# Side-chain swaps in a minibinder against a cyanobacterial phosphatase

The target is the DSP-PTPase phosphatase fused to NAD+ kinase domain-containing protein from Cyanophyceae, or possibly one domain of it.

Target sequence: MMNKQNISANISLYGRSIWQTIASRLRPKNGIEDILNYRYISDRLATSGQPIVPEFSYIARAGYRTVLNLAPPNAANAIPEEEKIVTALGMNYLNIPVVWDNPTHEDFDRFCDVLASRSERPIFVHCAMNMRVSAFVFLYRHLILGISQTEARKSMESVWQPNEVWQNFIASEIAAHQSRSIIED

Starting binder: SEDERVLSQFEGFIGLAKAIIAALEALAKANGGKMTLEDKQIYGVAKQLKANMEQQYNKYKELVAKD

The two are predicted to dock like this:
Amino acid sequence: MMNKQNISANISLYGRSIWQTIASRLRPKNGIEDILNYRYISDRLATSGQPIVPEFSYIARAGYRTVLNLAPPNAANAIPEEEKIVTALGMNYLNIPVVWDNPTHEDFDRFCDVLASRSERPIFVHCAMNMRVSAFVFLYRHLILGISQTEARKSMESVWQPNEVWQNFIASEIAAHQSRSIIED
Amino acid sequence: SEDERVLSQFEGFIGLAKAIIAALEALAKANGGKMTLEDKQIYGVAKQLKANMEQQYNKYKELVAKD
């Protein structure tokens, strides 16, 4: 599953992430697109790694009504008062704590419920580095929205090549969905 | 070799992550053991990057050894 090509492809993405980490101390942050590993997905969905405190105002000004955080509250770069910051800006805050080395179907099911219940309003989804989120967004776009696997993988693969745990989780969710689709069709 | 180049790149980036971590720990020590909120966030990201890179570096070495 993880092979030399997949591992070597991550080198440039890790280099970029290190550079972004260093640059966060040195450069002014000017907009939503400067948030760590920011990805535009659609007019209603954008994703990123952990925003710093002032960046939540950029999210609010861009018109997002919900911030969904997939990192556990004890994540190393978590903001202890993130919910208070988000709600003070007039947005809703939700947290689905996805354990890094043990994502579950229940985590993904809750994620899908949140996105479905807010399908008419923009939602901003983040975790620590956009790795968890990129995988969940790939699965949602492919399995729920019916976008081809090739197209849906693009934003995830721009963030990382998933490790063995996340590749196994992705494969398991696809297999489970195919079984449900056969039964329901 | 390509394998040596890849392993060397990982070693370099892991070393850089270690340097960031050490610098932030030194700043915290100079500040009574406290990090600013911004430094704590950078520290957490650097530690996670280091752990992720070390995992993939070790897997790559394992695959090279099987060749």

All structures and changes in binding described here are computed predictions, not laboratory measurements.

## The start of helix 1 and the middle of helix 2

The first variant carries D3Q, in the binder's helix 1, where Asp3 forms a salt bridge with the target's Lys4. Predicted binding is weaker, so the starting design remains the current lead. No reliable bound arrangement emerges to inspect, but glutamine is neutral, and the lost attraction to lysine is a plausible cause.

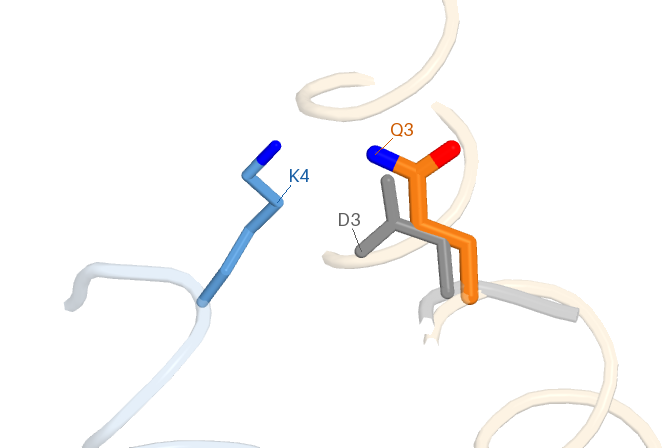
D3Q beside the target's Lys4, with the old side chain in gray, the new one in orange and the target in blue. Only one of the repeated predictions is pictured each time, with dashes for its possible hydrogen bonds; the text counts only contacts that most of the models share.

D3I comes next, paired with L49W in helix 2. Asp3 is again the partner of the target's Lys4, while Leu49 rests against the target's Tyr14, Ser17, Ile18 and Met129. This variant is expected to be a much weaker binder and is dropped. Its placement on the target is uncertain. Tryptophan may be too bulky for leucine's space, but the salt bridge is also forfeited, and the two effects cannot be separated.

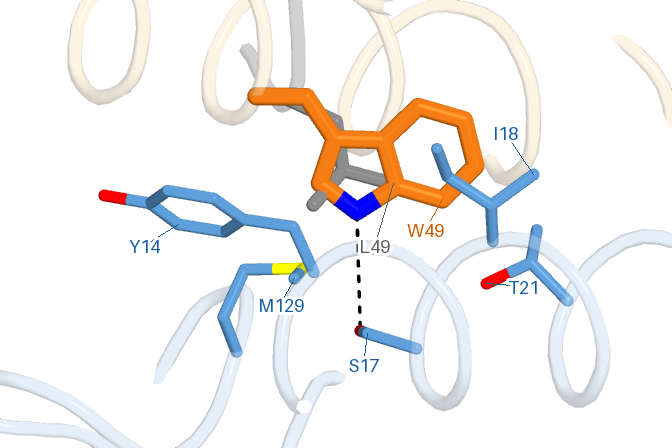
L49W among the target's Tyr14, Ser17, Ile18, Thr21 and Met129.

G44M adds a side chain to helix 2 where glycine only grazes the target's loop residues Ala76 and Asn77. Predicted binding is essentially unchanged, and Gly44 stays. Methionine does lie against both residues, and the binder's Asp39 gains packing with the target's Arg25. Additional contact evidently need not bring a predicted benefit.

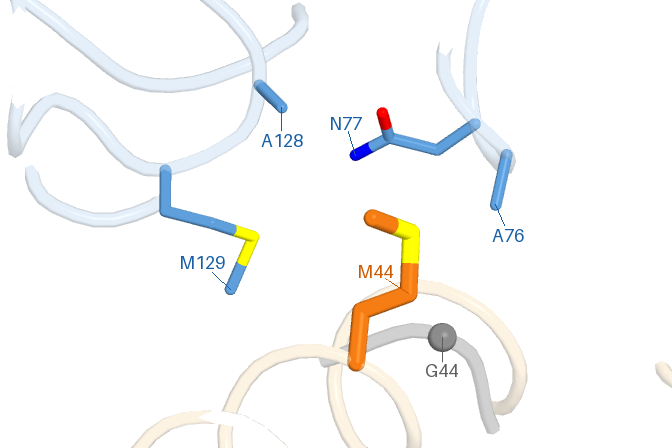
G44M near the target's Ala76, Asn77, Ala128 and Met129.

## Polar side chains along helix 2

Q56D shortens a binder side chain and gives it a negative charge. The original Gln56 packs against the target's Asn10 and Tyr14 and hydrogen-bonds to both. The modelled interface improves, making this variant the current lead. Asp56 keeps those hydrogen bonds and now packs against the target's Ile7 and Tyr14. With one fewer rotatable bond, aspartate may hold the same partners at a smaller cost in flexibility, and its carboxylate is a good hydrogen-bond acceptor.

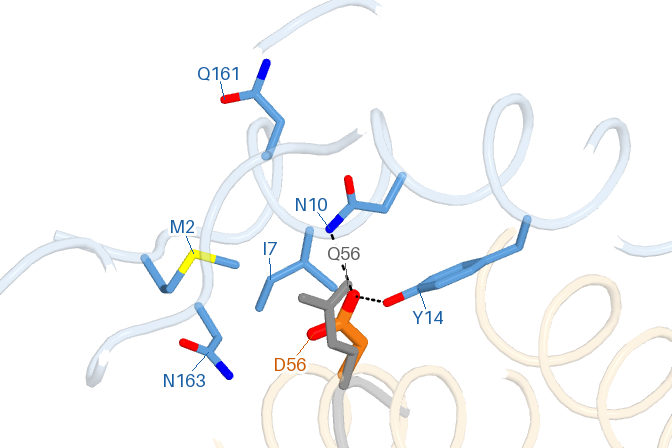
Q56D with nearby target residues, including Ile7, Asn10 and Tyr14.

D56I replaces that aspartate, the hydrogen-bond partner of the target's Asn10 and Tyr14, with a branched hydrocarbon. The predicted effect is strongly negative, and Asp56 is retained. The complex cannot be modelled with confidence, but an isoleucine side chain cannot hydrogen-bond, which suggests that this site needs polar partners more than hydrophobic surface.

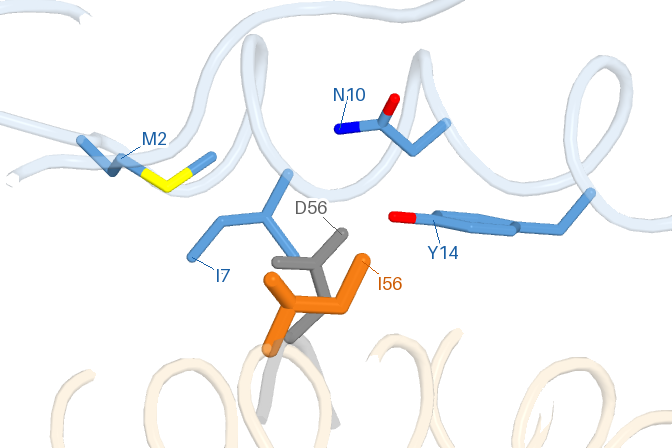
D56I beside the target's Met2, Ile7, Asn10 and Tyr14.

Q41L and Q48N arrive together. In the current lead, Gln41 sits against the target's Ile52 and Ile79, while Gln48 just brushes the target's Trp100 and Met129. The modelled interaction gets weaker, so neither swap is kept. Leu41 contacts the target's Ile52 and Asn77, and Asn48 only skims its Asn77, Ala128 and Met129. A salt bridge from the binder's Lys59 to the target's Glu164 also disappears. These changes do not reveal which swap is responsible.

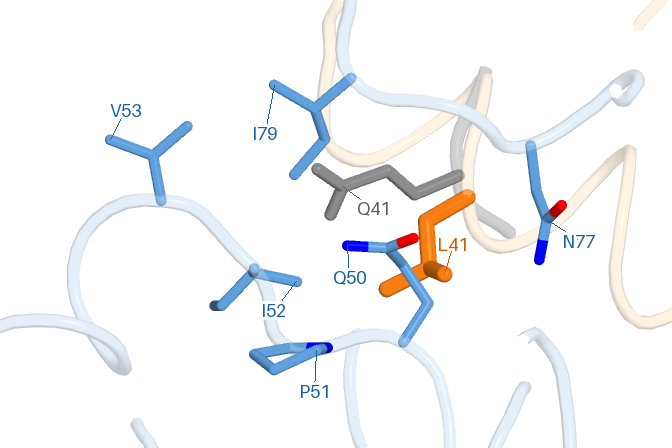
Q41L with surrounding target residues, including Ile52, Asn77 and Ile79.

Another pair, V6Q and D56Y, involves both binder helices. Val6 touches the target's Ser8 and Ile11, and Asp56 engages the target's Ile7, Asn10 and Tyr14. Predicted binding is far weaker, and the current lead stands. There is no trustworthy bound structure to examine. Tyrosine can hydrogen-bond, but its large ring probably carries the hydroxyl beyond the spot that aspartate reaches. Making position 6 polar may contribute as well.

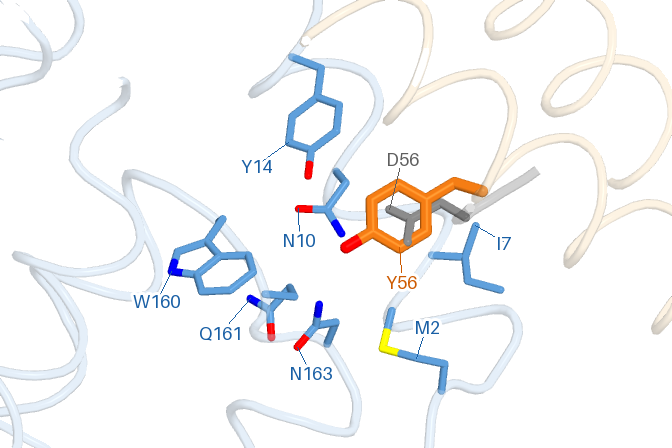
D56Y amid target residues that include Ile7, Asn10, Tyr14 and Trp160.

## Helix 1 around the target's Ile11

F13Y adds a hydroxyl to the binder's Phe13, whose ring lies across the target's Ile11, Gly15 and Ile18. The predicted effect is neutral, and the swap is not carried forward. Tyr13 touches the same residues, so its hydroxyl seems to add little. The bridge between the binder's Lys59 and the target's Glu164 is lost here too, suggesting that it is dispensable.

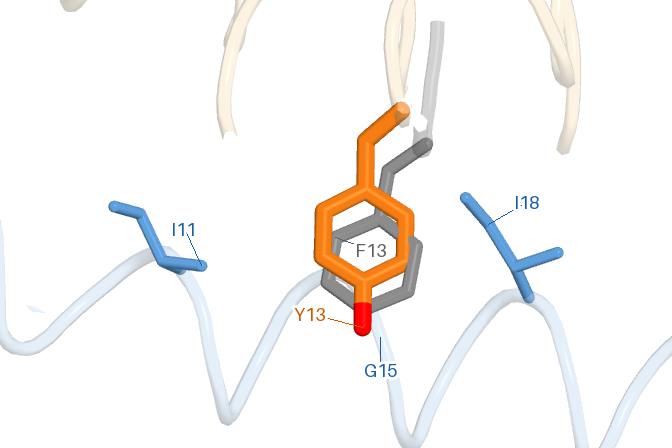
F13Y against the target's Ile11, Gly15 and Ile18.

Q9E puts a charge on the binder's Gln9, which leans on the target's Ile11. The modelled interaction holds steady, leaving the current lead in place. Glutamate, nearly identical in shape, keeps that contact, while the binder's Lys59 again parts from the target's Glu164 without evident cost.

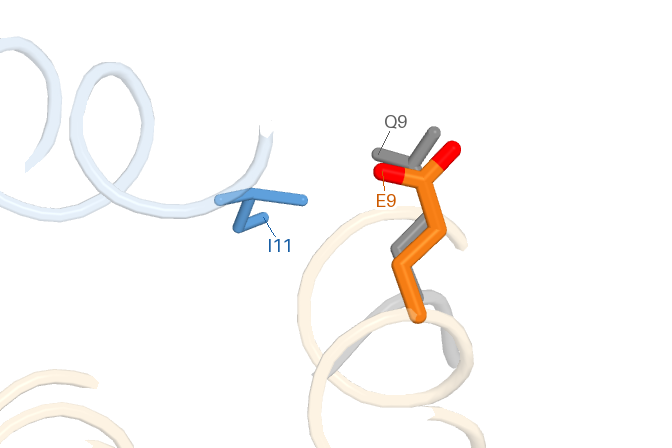
Q9E next to the target's Ile11.

Q9L makes the same neighbor of the target's Ile11 hydrophobic. Predicted binding is about the same, so Gln9 remains. Leucine also packs against Ile11. Since an amide, an acid and a hydrocarbon fare alike, this contact probably makes few chemical demands.

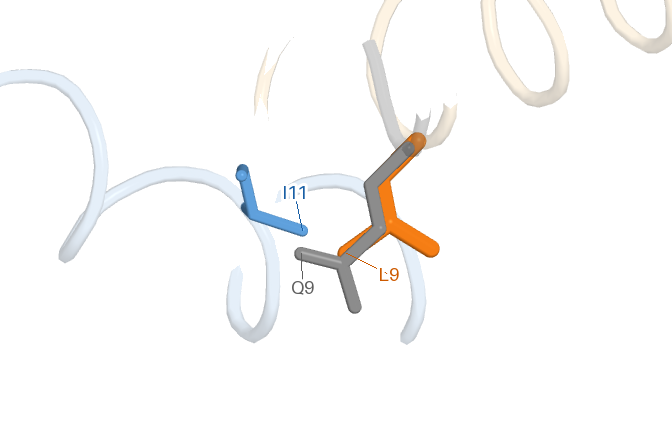
Q9L next to the target's Ile11.

## Helix 2 across the target's loops and helical face

K40Q and Q41Y alter adjacent binder residues. Lys40 makes only glancing contact with the target's Ala76 and Asn77, and Gln41 rests on the target's Ile52 and Ile79. The modelled interface neither improves nor deteriorates appreciably, and both swaps are left behind. Gln40 scarcely reaches Ala76, while Tyr41 packs against Ile52 and hydrogen-bonds to the backbone of the target's Gln50. That bond may merely offset the lost contact with Ile79.

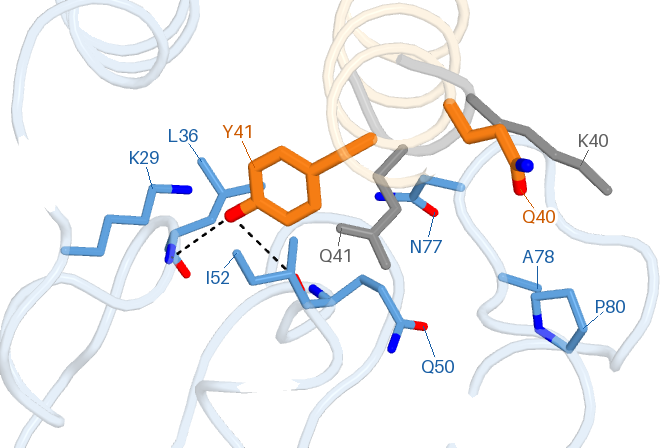
Q41Y and K40Q with target residues including Gln50, Ile52 and Asn77.

M53R exchanges one long, flexible side chain for another where the binder's Met53 nestles against the target's Tyr14 and Ile18. The modelled interface deteriorates sharply, so methionine stays. No dependable binding position is found. A likely explanation is that arginine's charged group would have to shed water in a largely hydrophobic patch.

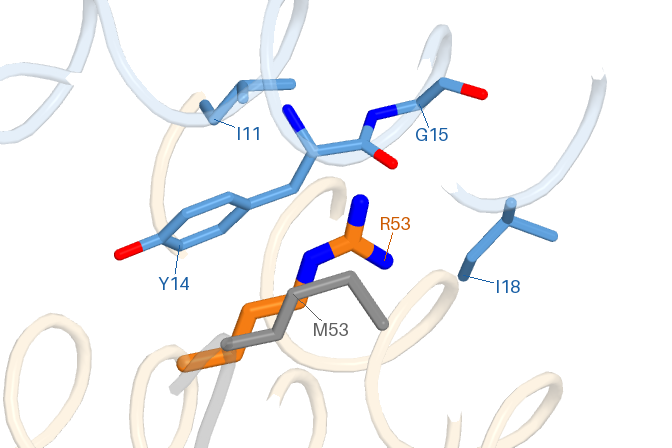
M53R near the target's Ile11, Tyr14, Gly15 and Ile18.

V45T replaces a methyl group with a hydroxyl on the binder's Val45, which contacts the target's Thr21, Leu36 and Met129. This variant is expected to be a much stronger binder and becomes the current lead, with Q56D carried along. Thr45 still packs against Thr21 and now hydrogen-bonds to the target's Asn77. Elsewhere, the binder's Gln41 gains a hydrogen bond to the backbone of the target's Val53, and the binder's Val6 loses contact with the target's Ile11. Threonine probably suits this site because it keeps valine's shape while satisfying a polar neighbor.

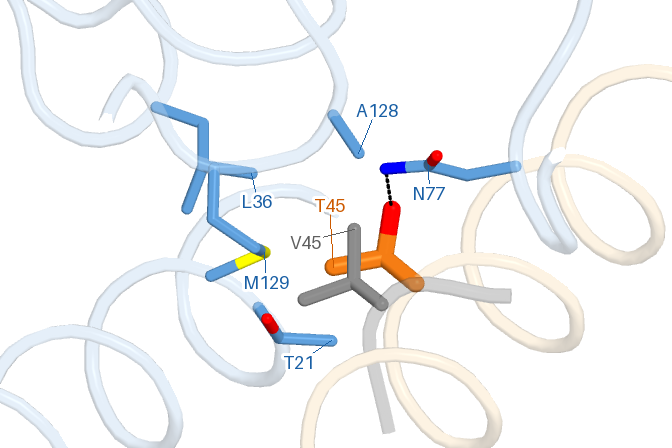
V45T among the target's Thr21, Leu36, Asn77, Ala128 and Met129.

L49F introduces a ring at the binder's Leu49, which now touches the target's Ser17, Ile18 and Met129. The modelled interaction gets much weaker, and Leu49 is kept. Phe49 retains those neighbors and also reaches the target's Leu36. Meanwhile, the binder's Asn52 gains contact with the target's Met131 but loses a backbone hydrogen bond with the target's Tyr14. The ring may wedge the surfaces out of register, a reading consistent with the earlier variant containing L49W.

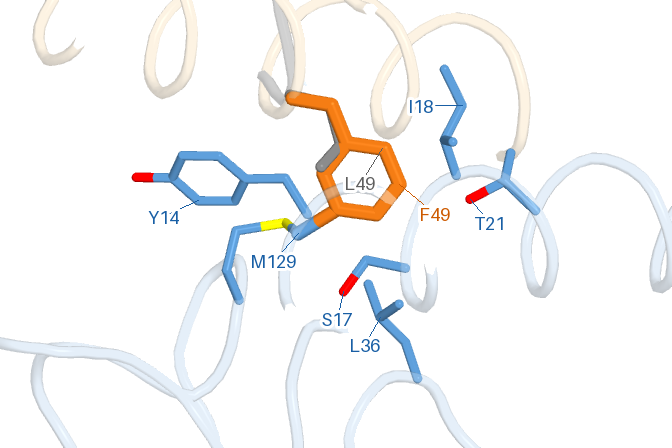
L49F among the target's Tyr14, Ser17, Ile18, Thr21, Leu36 and Met129.

F13L and Q48I place an aliphatic side chain on each binder helix. Phe13 covers the target's Ile11, Gly15 and Ile18, and Gln48 now packs against the target's Ala128 and Met129. The predicted effect is positive, and both swaps join the current lead. Leu13 keeps Ile11 and Ile18, while Ile48 spans the target's Ala76, Asn77 and Met129.

Other binder residues adjust. Asp39 and Thr45 gain packing with the target's Arg25 and Met129, respectively. Gln41 moves its hydrogen bond along the target's backbone from Val53 to Pro51, and Gln55 loses one to the target's Trp100. Ile48 may seat helix 2 more snugly against the loops, but neither swap is tested alone, so the credit belongs to the pair.

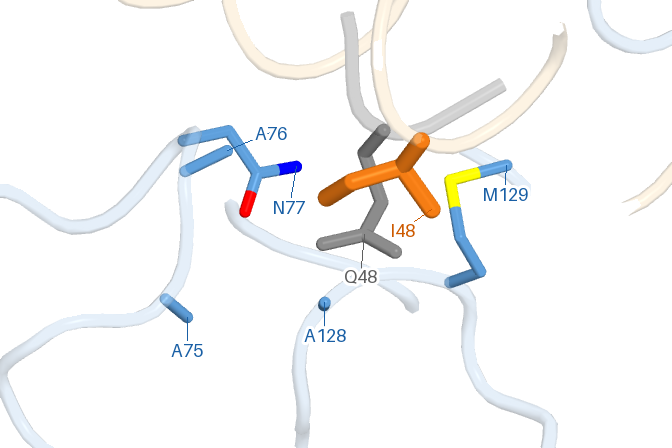
Q48I beside the target's Ala75, Ala76, Asn77, Ala128 and Met129.

## The whole interface

The best design in the series combines F13L, V45T, Q48I and Q56D. Its interface is modelled with confidence, and it is expected to be a much stronger binder than the starting design.

Final binder: SEDERVLSQFEGLIGLAKAIIAALEALAKANGGKMTLEDKQIYGTAKILKANMEQDYNKYKELVAKD

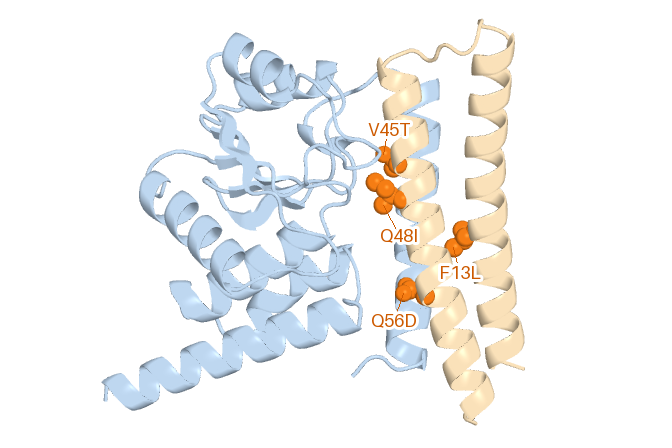
The final complex, with the target in pale blue, the binder in pale orange and side chains that differ from the start as orange spheres.

The predictions favor a hydrophobic face against the target's Ile11, Tyr14 and Ile18, supplied by the binder's Phe10, Leu13, Leu49 and Met53. On either side they favor short polar side chains: Thr45 for the target's Asn77, and Asp56 for its Asn10 and Tyr14. They also prefer an acid at binder position 3, opposite the target's Lys4, and support Ile48 against the loops when paired with Leu13.

Binder position 9 appears tolerant, and methionine at 44 offers no predicted gain. The predictions argue against aromatic bulk at 49, a positive charge at 53, and a nonpolar or possibly an oversized side chain at 56.